Scientist: The target is an XRE family transcriptional regulator from Cyanophyceae: MELDEFLRHWDVSREELAFICDCSLTTVNHWFSQGVDQRIPSEKHKQRLALAHHIWTAIQTEPEYLQKLRDVYYQKRRRNPAK

The starting antibody Fv, numbered sequentially along each chain, is: VH: QVQLQQSDAELVKPGASVKISCKASGYGFTLRRMHWVKQKPEQGLEWIGYIRPRTGTAKYNEKFKGKATLTADKSSSTAYMQLNSLTSEDSAVYFCKMHPGEYWGQGTTLTVSS VL: DIVMTQSQKFMSTSLGNRVSVTCKASQNVRSFLAWFQQKPGQSPKTLIYSATTRKSGVPDRFTGSGSGTDFTLTINNVQSEDLAEYFCQQSYDFRLTFGGGTKLEIK

Structure prediction before any mutation:
């Protein structure tokens, strides 16, 4: 999923994007830079955006036990050791 | 299951103010913008603005600047729209809707009667 | 602002027929277009989002097509419960804009 498409669905911070894409905040900041420092998300980053989109869309329509499994997933990701 | 539950219909006098609520459930309230839409009988849909529950910031249609004020309460997962200085032109059904378009509230009918 | 135009305000058809409701955007909105159904006294119901994706629970006789500026909602095998008003909406810009609506009637 392209970054601009993802952001047209979801209101997330750059820190949350870094968590979703499993990359540094510095990497995410380059996606929003102007001029020569601008970078685009890699295919791996786009796959992680698509996964997050699927999970968050599915949580809206899925049974509570699947929502709890996704809560554990995001808690595990959020608890990753600091840099 | 996503649900947007709006407050009950209102009957008010000209010059009054009202505050319409939209309680969200079944999704992460801060993950999406919340829009407000006006519909008069036999007329089209008119965008009022959106609130970003994550930051509390809003954007407005120029036509509704000064008329509408959008807020959100993260702790109760509730968006609010206040309408000021009411006239008969404000009589309409008002909807909240989740961005980008999958879910609508049931609507709140506002009647401004002299 | 992006203007959404539905050129037909009213359309008449017979049960079992195919009808097409059109929507034109004043600028390229890519696939950020939704179609809604509204019956009298009810809130709008989403039929199609992302121009072509049918929302869960919507009958497959409803199909969305198009991208960019020209979009079509096609209703195959029209049923009595399909008598409603149909609106398009763009979300390419967060300042949402709506088509004027198309009322579907049975003759």
């Amino acid at each position: 999923m392209e970054l601009d498409e993802f952001l047209r669905h979801w209101d997330v911070s750059r820190e949350e994007l870094a968590f979703i894409c499993d990359c540094s905040l510095t990497t995410v900041n380059h996606w929003f830079s102007q001029g020569v420092d601008q970078r685009i998300p890699s295919e791996k980053h786009k796959q992680r955006l698509a996964l997050a989109h699927h999970i968050w869309t599915a949580i809206q329509t899925e049974p509570e036990y699947l929502q709890k499994l996704r809560d554990v997933y995001y808690q595990k990701r959020r608890r990753n050791p600091a840099k | 299951q996503v649900q947007l539950q709006q407050s009950d219909a209102e009957l008010v006098k000209p010059g009054a103010s009202v505050k319409i609520s939209c309680k969200a459930s079944g999704y992460g309230f801060t993950l999406r913008r919340m829009h407000w839409v006006k519909q008069k009988p036999e007329q089209g849909l008119e965008w009022i603005g959106y609130i970003r529950p994550r930051t509390g910031t809003a954007k407005y249609n120029e036509k509704f600047k000064g008329k509408a004020t959008l807020t959100a309460d993260k702790s109760s997962s509730t968006a609010y729209m206040q309408l000021n200085s009411l006239t008969s032109e404000d009589s309409a059904v008002y909807f909240c809707k989740m961005h980008p378009g999958e879910y609508w509230g049931q609507g709140t009918t506002l009647t401004v009667s002299s | 602002d992006i203007v959404m135009t539905q050129s037909q305000k009213f359309m008449s058809t017979s049960l079992g027929n195919r009808v097409s409701v059109t929507c034109k955007a004043s600028q390229n909105v890519r696939s950020f277009l939704a179609w809604f159904q509204q019956k009298p006294g009810q809130s709008p119901k989403t039929l199609i989002y992302s121009a072509t994706t049918r929302k869960s629970g919507v009958p497959d006789r409803f199909t969305g097509s198009g991208s960019g500026t020209d979009f079509t909602l096609t209703i195959n095998n029209v049923q009595s419960e399909d008598l409603a008003e149909y609106f398009c909406q763009q979300s390419y810009d967060f300042r949402l804009t709506f088509g004027g609506g198309t009322k579907l009637e049975i003759k």

Colleague: Every structure and outcome here is a computed prediction, with no experiment to confirm it.

Scientist: Light Phe94, in CDR-L3, rests against target Arg8. Is F94E predicted to impair binding?

Colleague: Yes, predicted binding is impaired. Glu94 finds no steady partner, so the opposite charge apparently fails to make up for the ring's packing on Arg8.

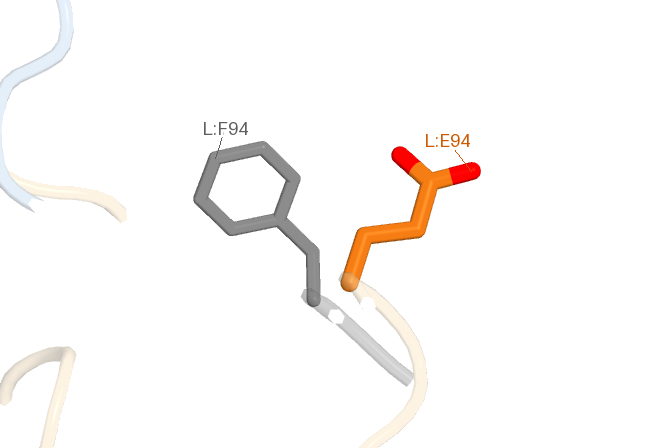
Light F94E, with the old binder overlaid on the new pose and no target residue near enough to draw; close-ups show old side chains gray, new ones orange and target residues blue. Only one of the repeated predictions is pictured each time, with dashes for its possible hydrogen bonds; the description keeps to bonds found in a majority of the models.

Scientist: Heavy Leu31 touches target Trp10 and Trp56 and bonds backbone to backbone with Asp11. Heavy Arg32 touches Trp10, while heavy Arg54 contacts Asp11, Ser13 and Glu16. What is expected of L31Y, R32W and R54K together?

Colleague: Binding is likely much weaker than the reference's. No reliable pose emerges, and the three replacements can't be judged separately.

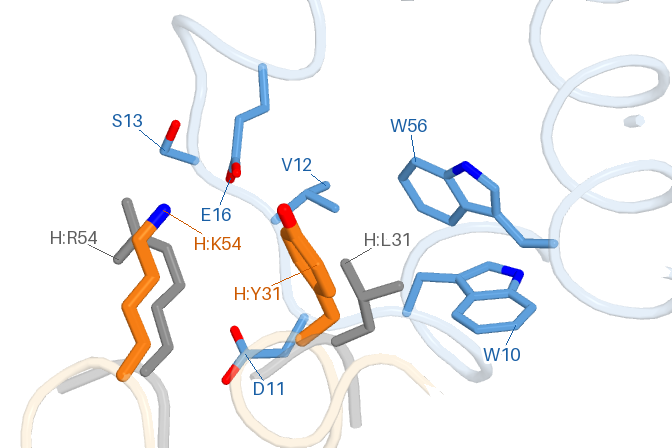
Heavy L31Y and R54K on the earlier pose, with target Trp10, Asp11, Glu16 and Trp56.

Scientist: If heavy L31F and light F94L were the only differences, at those same contacts, would predicted binding stay the same?

Colleague: No, it would decrease. The pose moves, and heavy Phe31 keeps the backbone bond while reaching target Glu16, Glu62, Leu66 and Arg70. Light Leu94 still touches Arg8, but heavy His99 loses its bond to that residue's backbone. Such losses may outweigh the new packing.

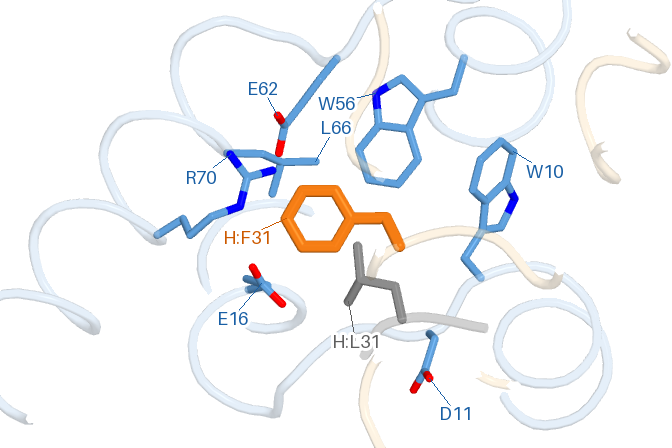
Heavy L31F with target Trp10, Asp11, Glu16, Trp56, Glu62, Leu66 and Arg70.

Scientist: Light Phe32, in CDR-L1, lies against target Glu5 and Arg8, and light Phe94 against Arg8. Do F32L and F94Y harm modelled binding?

Colleague: Yes, severely, leaving no dependable pose. A flat ring at light 32 may fit along arginine better than a branched chain, though the other replacement could be responsible.

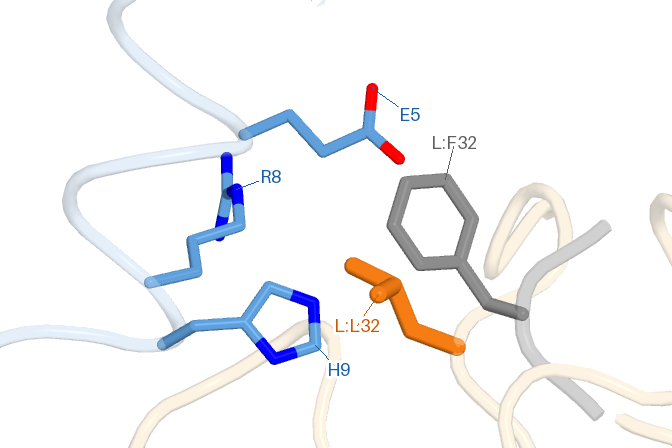
Light F32L with target Glu5, Arg8 and His9.

Scientist: Heavy Tyr27 touches target Gln60, and heavy Arg32 touches Trp10. What is the forecast for heavy Y27T and R32Q with light F32L?

Colleague: Likely far below the reference, with an uncertain pose. Three contacting side chains shrink at once, which plausibly removes too much packing.

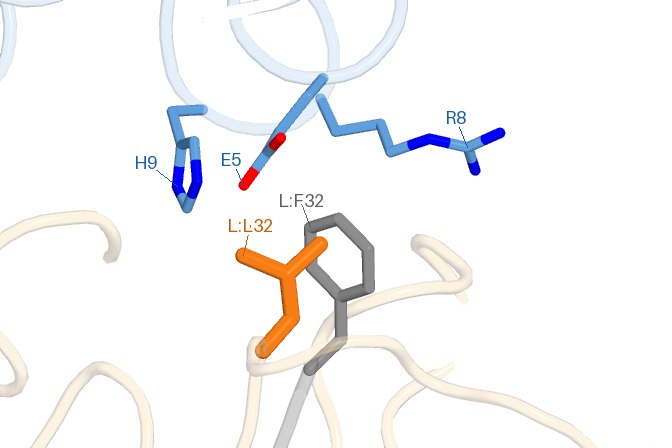
Light F32L with target Glu5, Arg8 and His9.

Scientist: Heavy Arg33 only grazes target Leu7 and Asp11. With R33P, plus heavy Y27K and light F32I at the rings we just discussed, would predicted binding hold?

Colleague: No, it would fall sharply, and the complex is unresolved. Two aromatic contacts are replaced and proline may distort CDR-H1, so the cause is ambiguous.

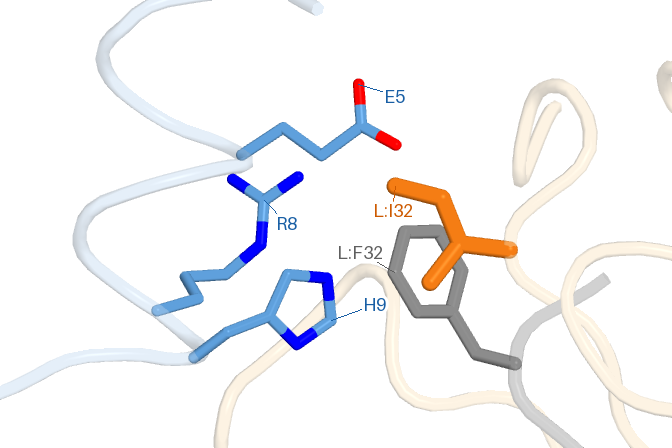
Light F32I with target Glu5, Arg8 and His9.

Scientist: Heavy Pro100, in CDR-H3, brushes target His9, and heavy Leu31 touches both Trp10 and Trp56. Are L31P and P100A expected to weaken binding?

Colleague: Yes, they are. In a shifted pose, heavy Ala100 meets His9 and Trp10, and heavy Pro31 retains Trp10 and the Asp11 bond. But Pro31 misses Trp56 and light Phe94 leaves Arg8, which may explain the decline.

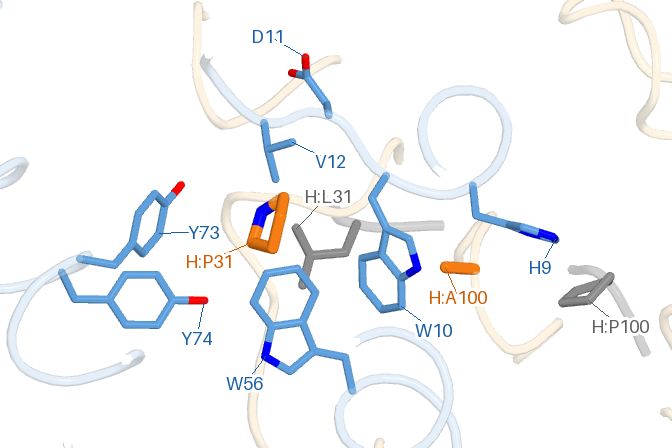
Heavy L31P and P100A with target His9, Trp10, Asp11 and Trp56.

Scientist: Heavy Thr30, in CDR-H1, makes only glancing contact with target Asp11. What is predicted for T30S?

Colleague: Binding is likely far weaker than the reference's, with no trustworthy pose. Only a methyl group goes, and the contacts don't explain so large an effect.

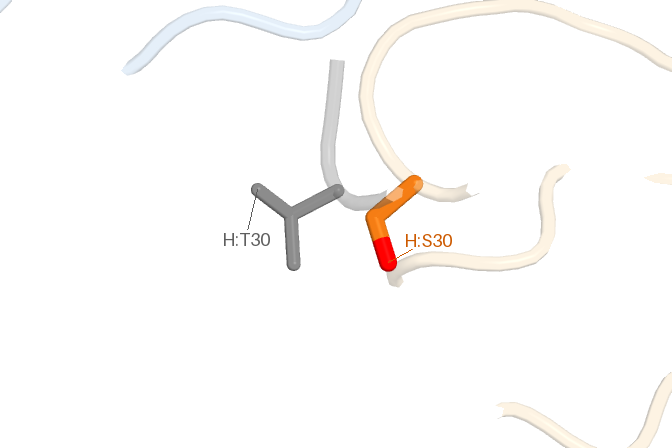
Heavy T30S, with no target residue near enough to draw.

Scientist: Light Tyr92, in CDR-L3, lies against target Arg8 and hydrogen-bonds to it through its backbone. With Y92W alone, would computed binding be unchanged?

Colleague: No, it would increase, making this the reference. Trp92 keeps both interactions, and its broader ring probably covers arginine better. Light Arg30 also loses an unfavorable approach to Arg8, along with its Asp4 salt bridge, while heavy Arg54 switches its salt bridge from Glu16 to Asp11.

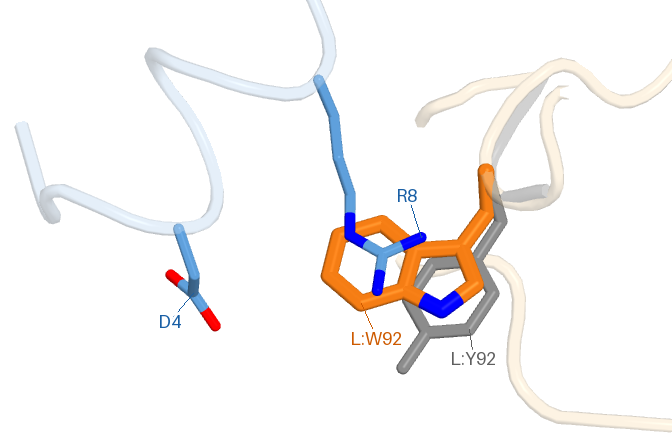
Light Y92W with target Asp4 and Arg8, the old binder overlaid on the new pose.

Scientist: Heavy Arg32 leans on target Trp10. Does R32K impair predicted binding?

Colleague: No, it is left about intact, and the reference keeps arginine. Lys32 still touches Trp10 and adds a hydrogen bond to the His9 backbone. Either long, positive side chain seems able to lie along that ring.

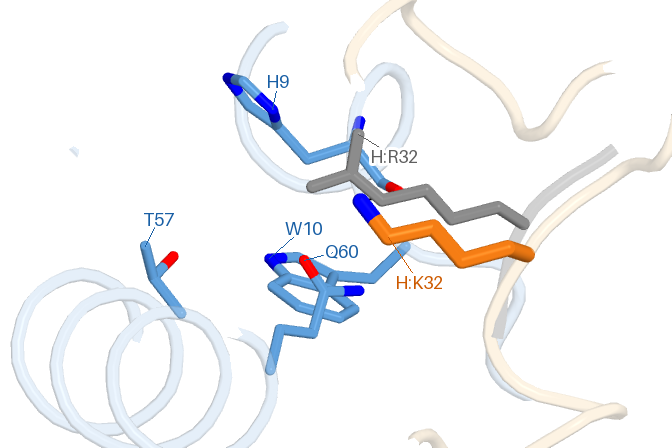
Heavy R32K with target His9, Trp10, Thr57 and Gln60.

Scientist: Heavy Arg54, in CDR-H2, now spans target Asp11 to Ser13, and heavy Thr30 still skims Asp11. What should we expect from T30I with R54Q?

Colleague: Likely much poorer binding than the reference, without a settled pose. Glutamine can't form the Asp11 salt bridge, a plausible cost, but isoleucine may contribute too.

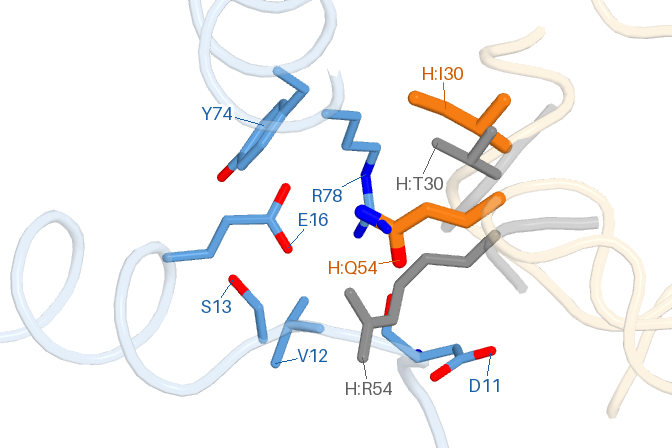
Heavy R54Q and T30I on the earlier pose, with target Asp11, Val12, Ser13 and Glu16.

Scientist: Heavy Tyr103 hydrogen-bonds to target Gln60, light Phe32 covers Glu5, Arg8 and His9, and heavy Arg54 pairs with Asp11. Would predicted binding stay level with heavy R54L and Y103M plus light F32I?

Colleague: No, it would drop steeply, and no credible pose remains. A charge, a hydroxyl and two rings disappear together, and any of those losses could matter.

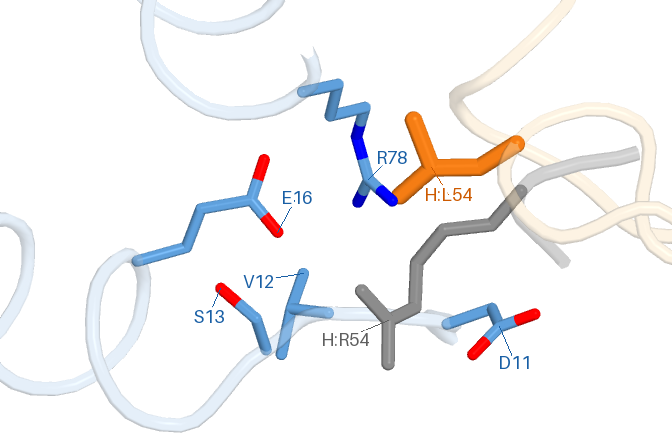
Heavy R54L on the earlier pose, with target Asp11, Val12, Ser13 and Glu16.

Scientist: Heavy Arg52, also in CDR-H2, forms a salt bridge with target Asp11. Is R52Y predicted to hurt binding?

Colleague: Yes, greatly, and the binder can't be placed with confidence. This lone replacement suggests that Asp11 needs a positive partner here, which a neutral ring can't supply.

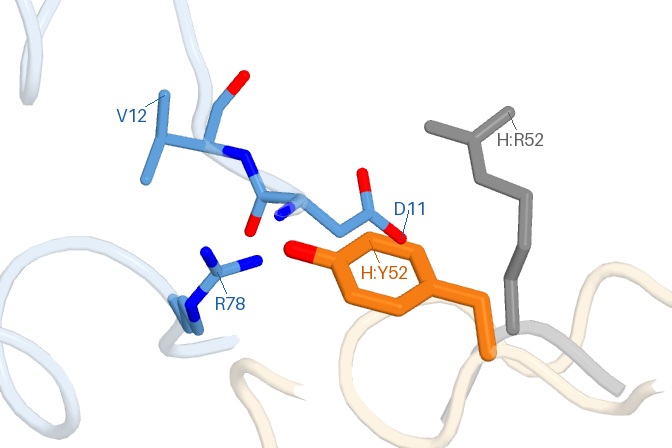
Heavy R52Y on the earlier pose, with target Asp11, Val12 and Arg78.

Scientist: Heavy Leu31 still meets target Trp10, Asp11 and Trp56, heavy Arg54 pairs with Asp11, and light Trp92 covers Arg8. What is the outlook for heavy L31Y and R54L with light W92I?

Colleague: Predicted binding is far below the reference. Heavy Tyr31 gains hydrogen bonds to target Glu16 and the Leu66 and Gln67 backbones. However, heavy Leu54 touches Asp11, Arg70 and Tyr74 without a salt bridge, and light Ile92 hardly reaches Arg8. Those two losses probably dominate.

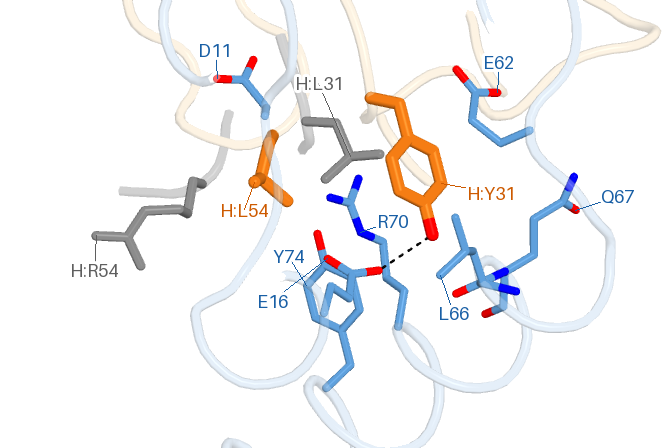
Heavy L31Y and R54L with target Asp11, Glu16, Leu66, Gln67, Arg70 and Tyr74.

Scientist: In this reference, neither heavy Tyr27 nor heavy Gly101 has a steady target contact. Would Y27W and G101Q leave modelled binding the same?

Colleague: No, it would rise, and both carry forward. The pose shifts, with heavy Trp27 lying across target Trp56 and Ile59 through Pro63. Heavy Gln101 touches Thr57 and bonds to its backbone, while heavy His99 trades its Arg8 bond for one to His9. Both larger side chains seem to fill unused space, so the credit can't be divided.

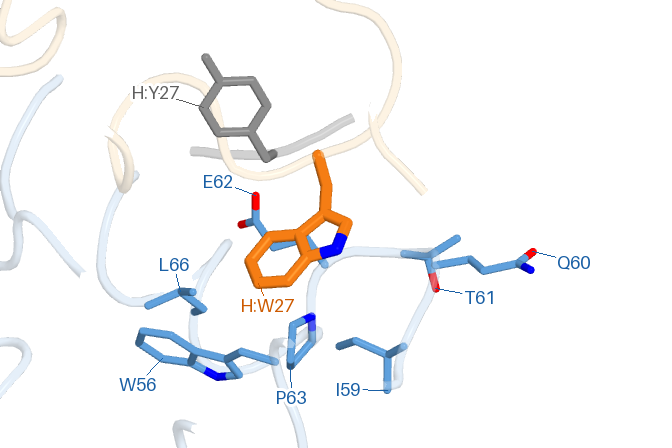
Heavy Y27W with target Trp56, Ile59 through Pro63, and Leu66.

Scientist: Heavy Thr30 now grazes target Asp11 and Arg70, heavy Leu31 holds Asp11 and Trp56, and heavy Thr55 has no steady partner. Do T30E, L31Y and T55Y impair predicted binding?

Colleague: No, they improve it, and this becomes the reference. Heavy Glu30 forms a salt bridge with Arg70 and a hydrogen bond with Tyr74. Heavy Tyr31 keeps the Asp11 backbone bond and adds bonds to Arg70 and the Leu66 backbone. Heavy Tyr55 rests on Asp11, which gains a salt bridge from heavy Arg33, although light Phe94 leaves Arg8. The polar network around Arg70 probably helps. L31Y also appeared in two much weaker designs, so its value may depend on the accompanying replacements.

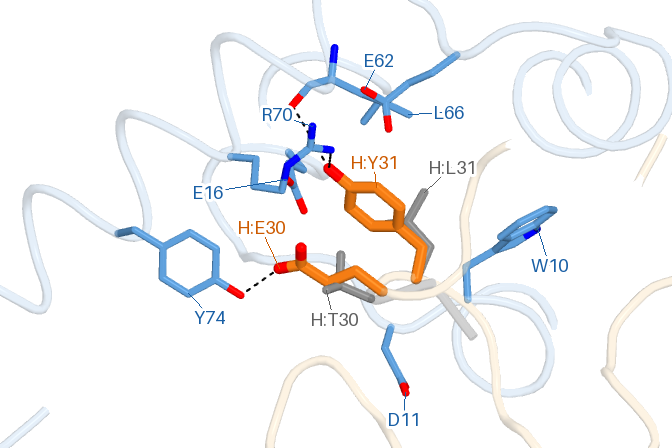
Heavy L31Y and T30E with target Asp11, Leu66, Arg70 and Tyr74.

Scientist: Heavy Arg54 now bonds to the target Asp11 backbone, pairs with Glu16 and lies against Tyr73. What is the expected result of R54S?

Colleague: Likely far weaker binding than the reference. Ser54 finds a hydrogen bond to target Arg79 but loses all three earlier contacts. Arginine's reach and charged, bond-donating tip both appear to matter.

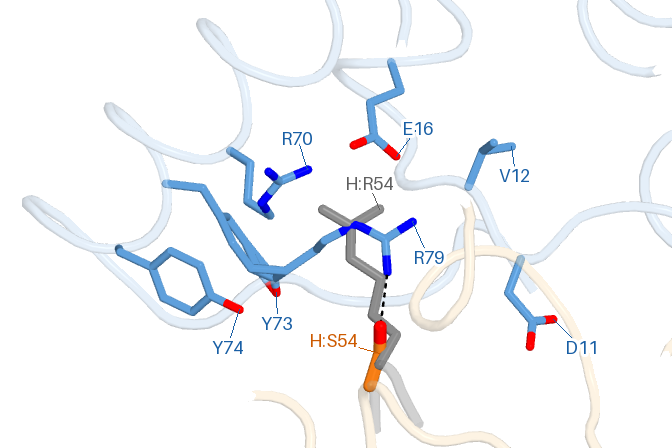
Heavy R54S with target Asp11, Glu16, Tyr73 and Arg79.

Scientist: Heavy Trp27 covers target Trp56, Ile59 through Pro63, and Leu66, and bonds to the Ile59 backbone. With W27N and R54H, at that same heavy arginine, would predicted binding hold?

Colleague: No, it would decrease greatly, with no convincing pose. Asparagine is probably too small for that patch and histidine too short and weakly charged, though neither is tested alone.

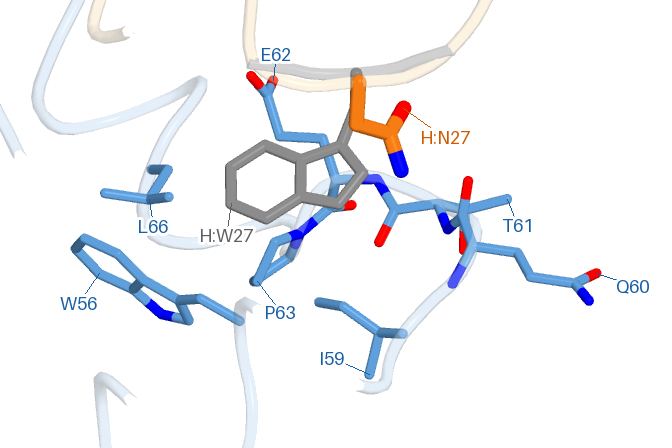
Heavy W27N on the earlier pose, with target Trp56, Ile59 through Pro63, and Leu66.

Scientist: Which design is best overall?

Colleague: The one combining light Y92W with heavy Y27W, T30E, L31Y, T55Y and G101Q. It has a confidently modelled interface and is predicted to bind far better than the start: VH: QVQLQQSDAELVKPGASVKISCKASGWGFEYRRMHWVKQKPEQGLEWIGYIRPRYGTAKYNEKFKGKATLTADKSSSTAYMQLNSLTSEDSAVYFCKMHPQEYWGQGTTLTVSS VL: DIVMTQSQKFMSTSLGNRVSVTCKASQNVRSFLAWFQQKPGQSPKTLIYSATTRKSGVPDRFTGSGSGTDFTLTINNVQSEDLAEYFCQQSWDFRLTFGGGTKLEIK

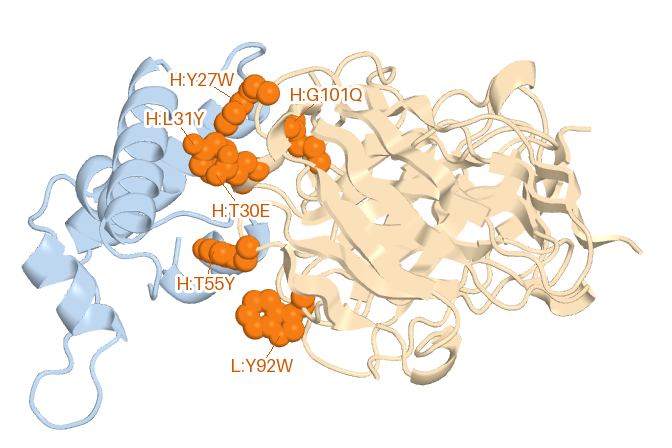
The final complex, with the target pale blue, the binder pale orange and changed side chains as orange spheres.

Scientist: What does this target want from a binder?

Colleague: The predictions favor arginines at heavy 52 and 54, facing target Asp11 and Glu16, with heavy Arg33 also pairing with Asp11. They favor large aromatics on either side: light Trp92 and Phe32 around target Arg8, and heavy Trp27 across Trp56 to Leu66. Heavy 32 accepts arginine or lysine against Trp10.

They also favor heavy Glu30 and Tyr31 as polar partners for target Arg70, heavy Tyr55 against Asp11, and heavy Gln101 bonding to Thr57, though these gains come only in combinations.

The predictions argue against replacing heavy Arg52 or Arg54, shortening heavy 30 to serine, or putting glutamate at light 94. Designs with smaller, nonaromatic side chains at heavy 27, light 32 or light 92 also fare much worse, though always alongside other replacements.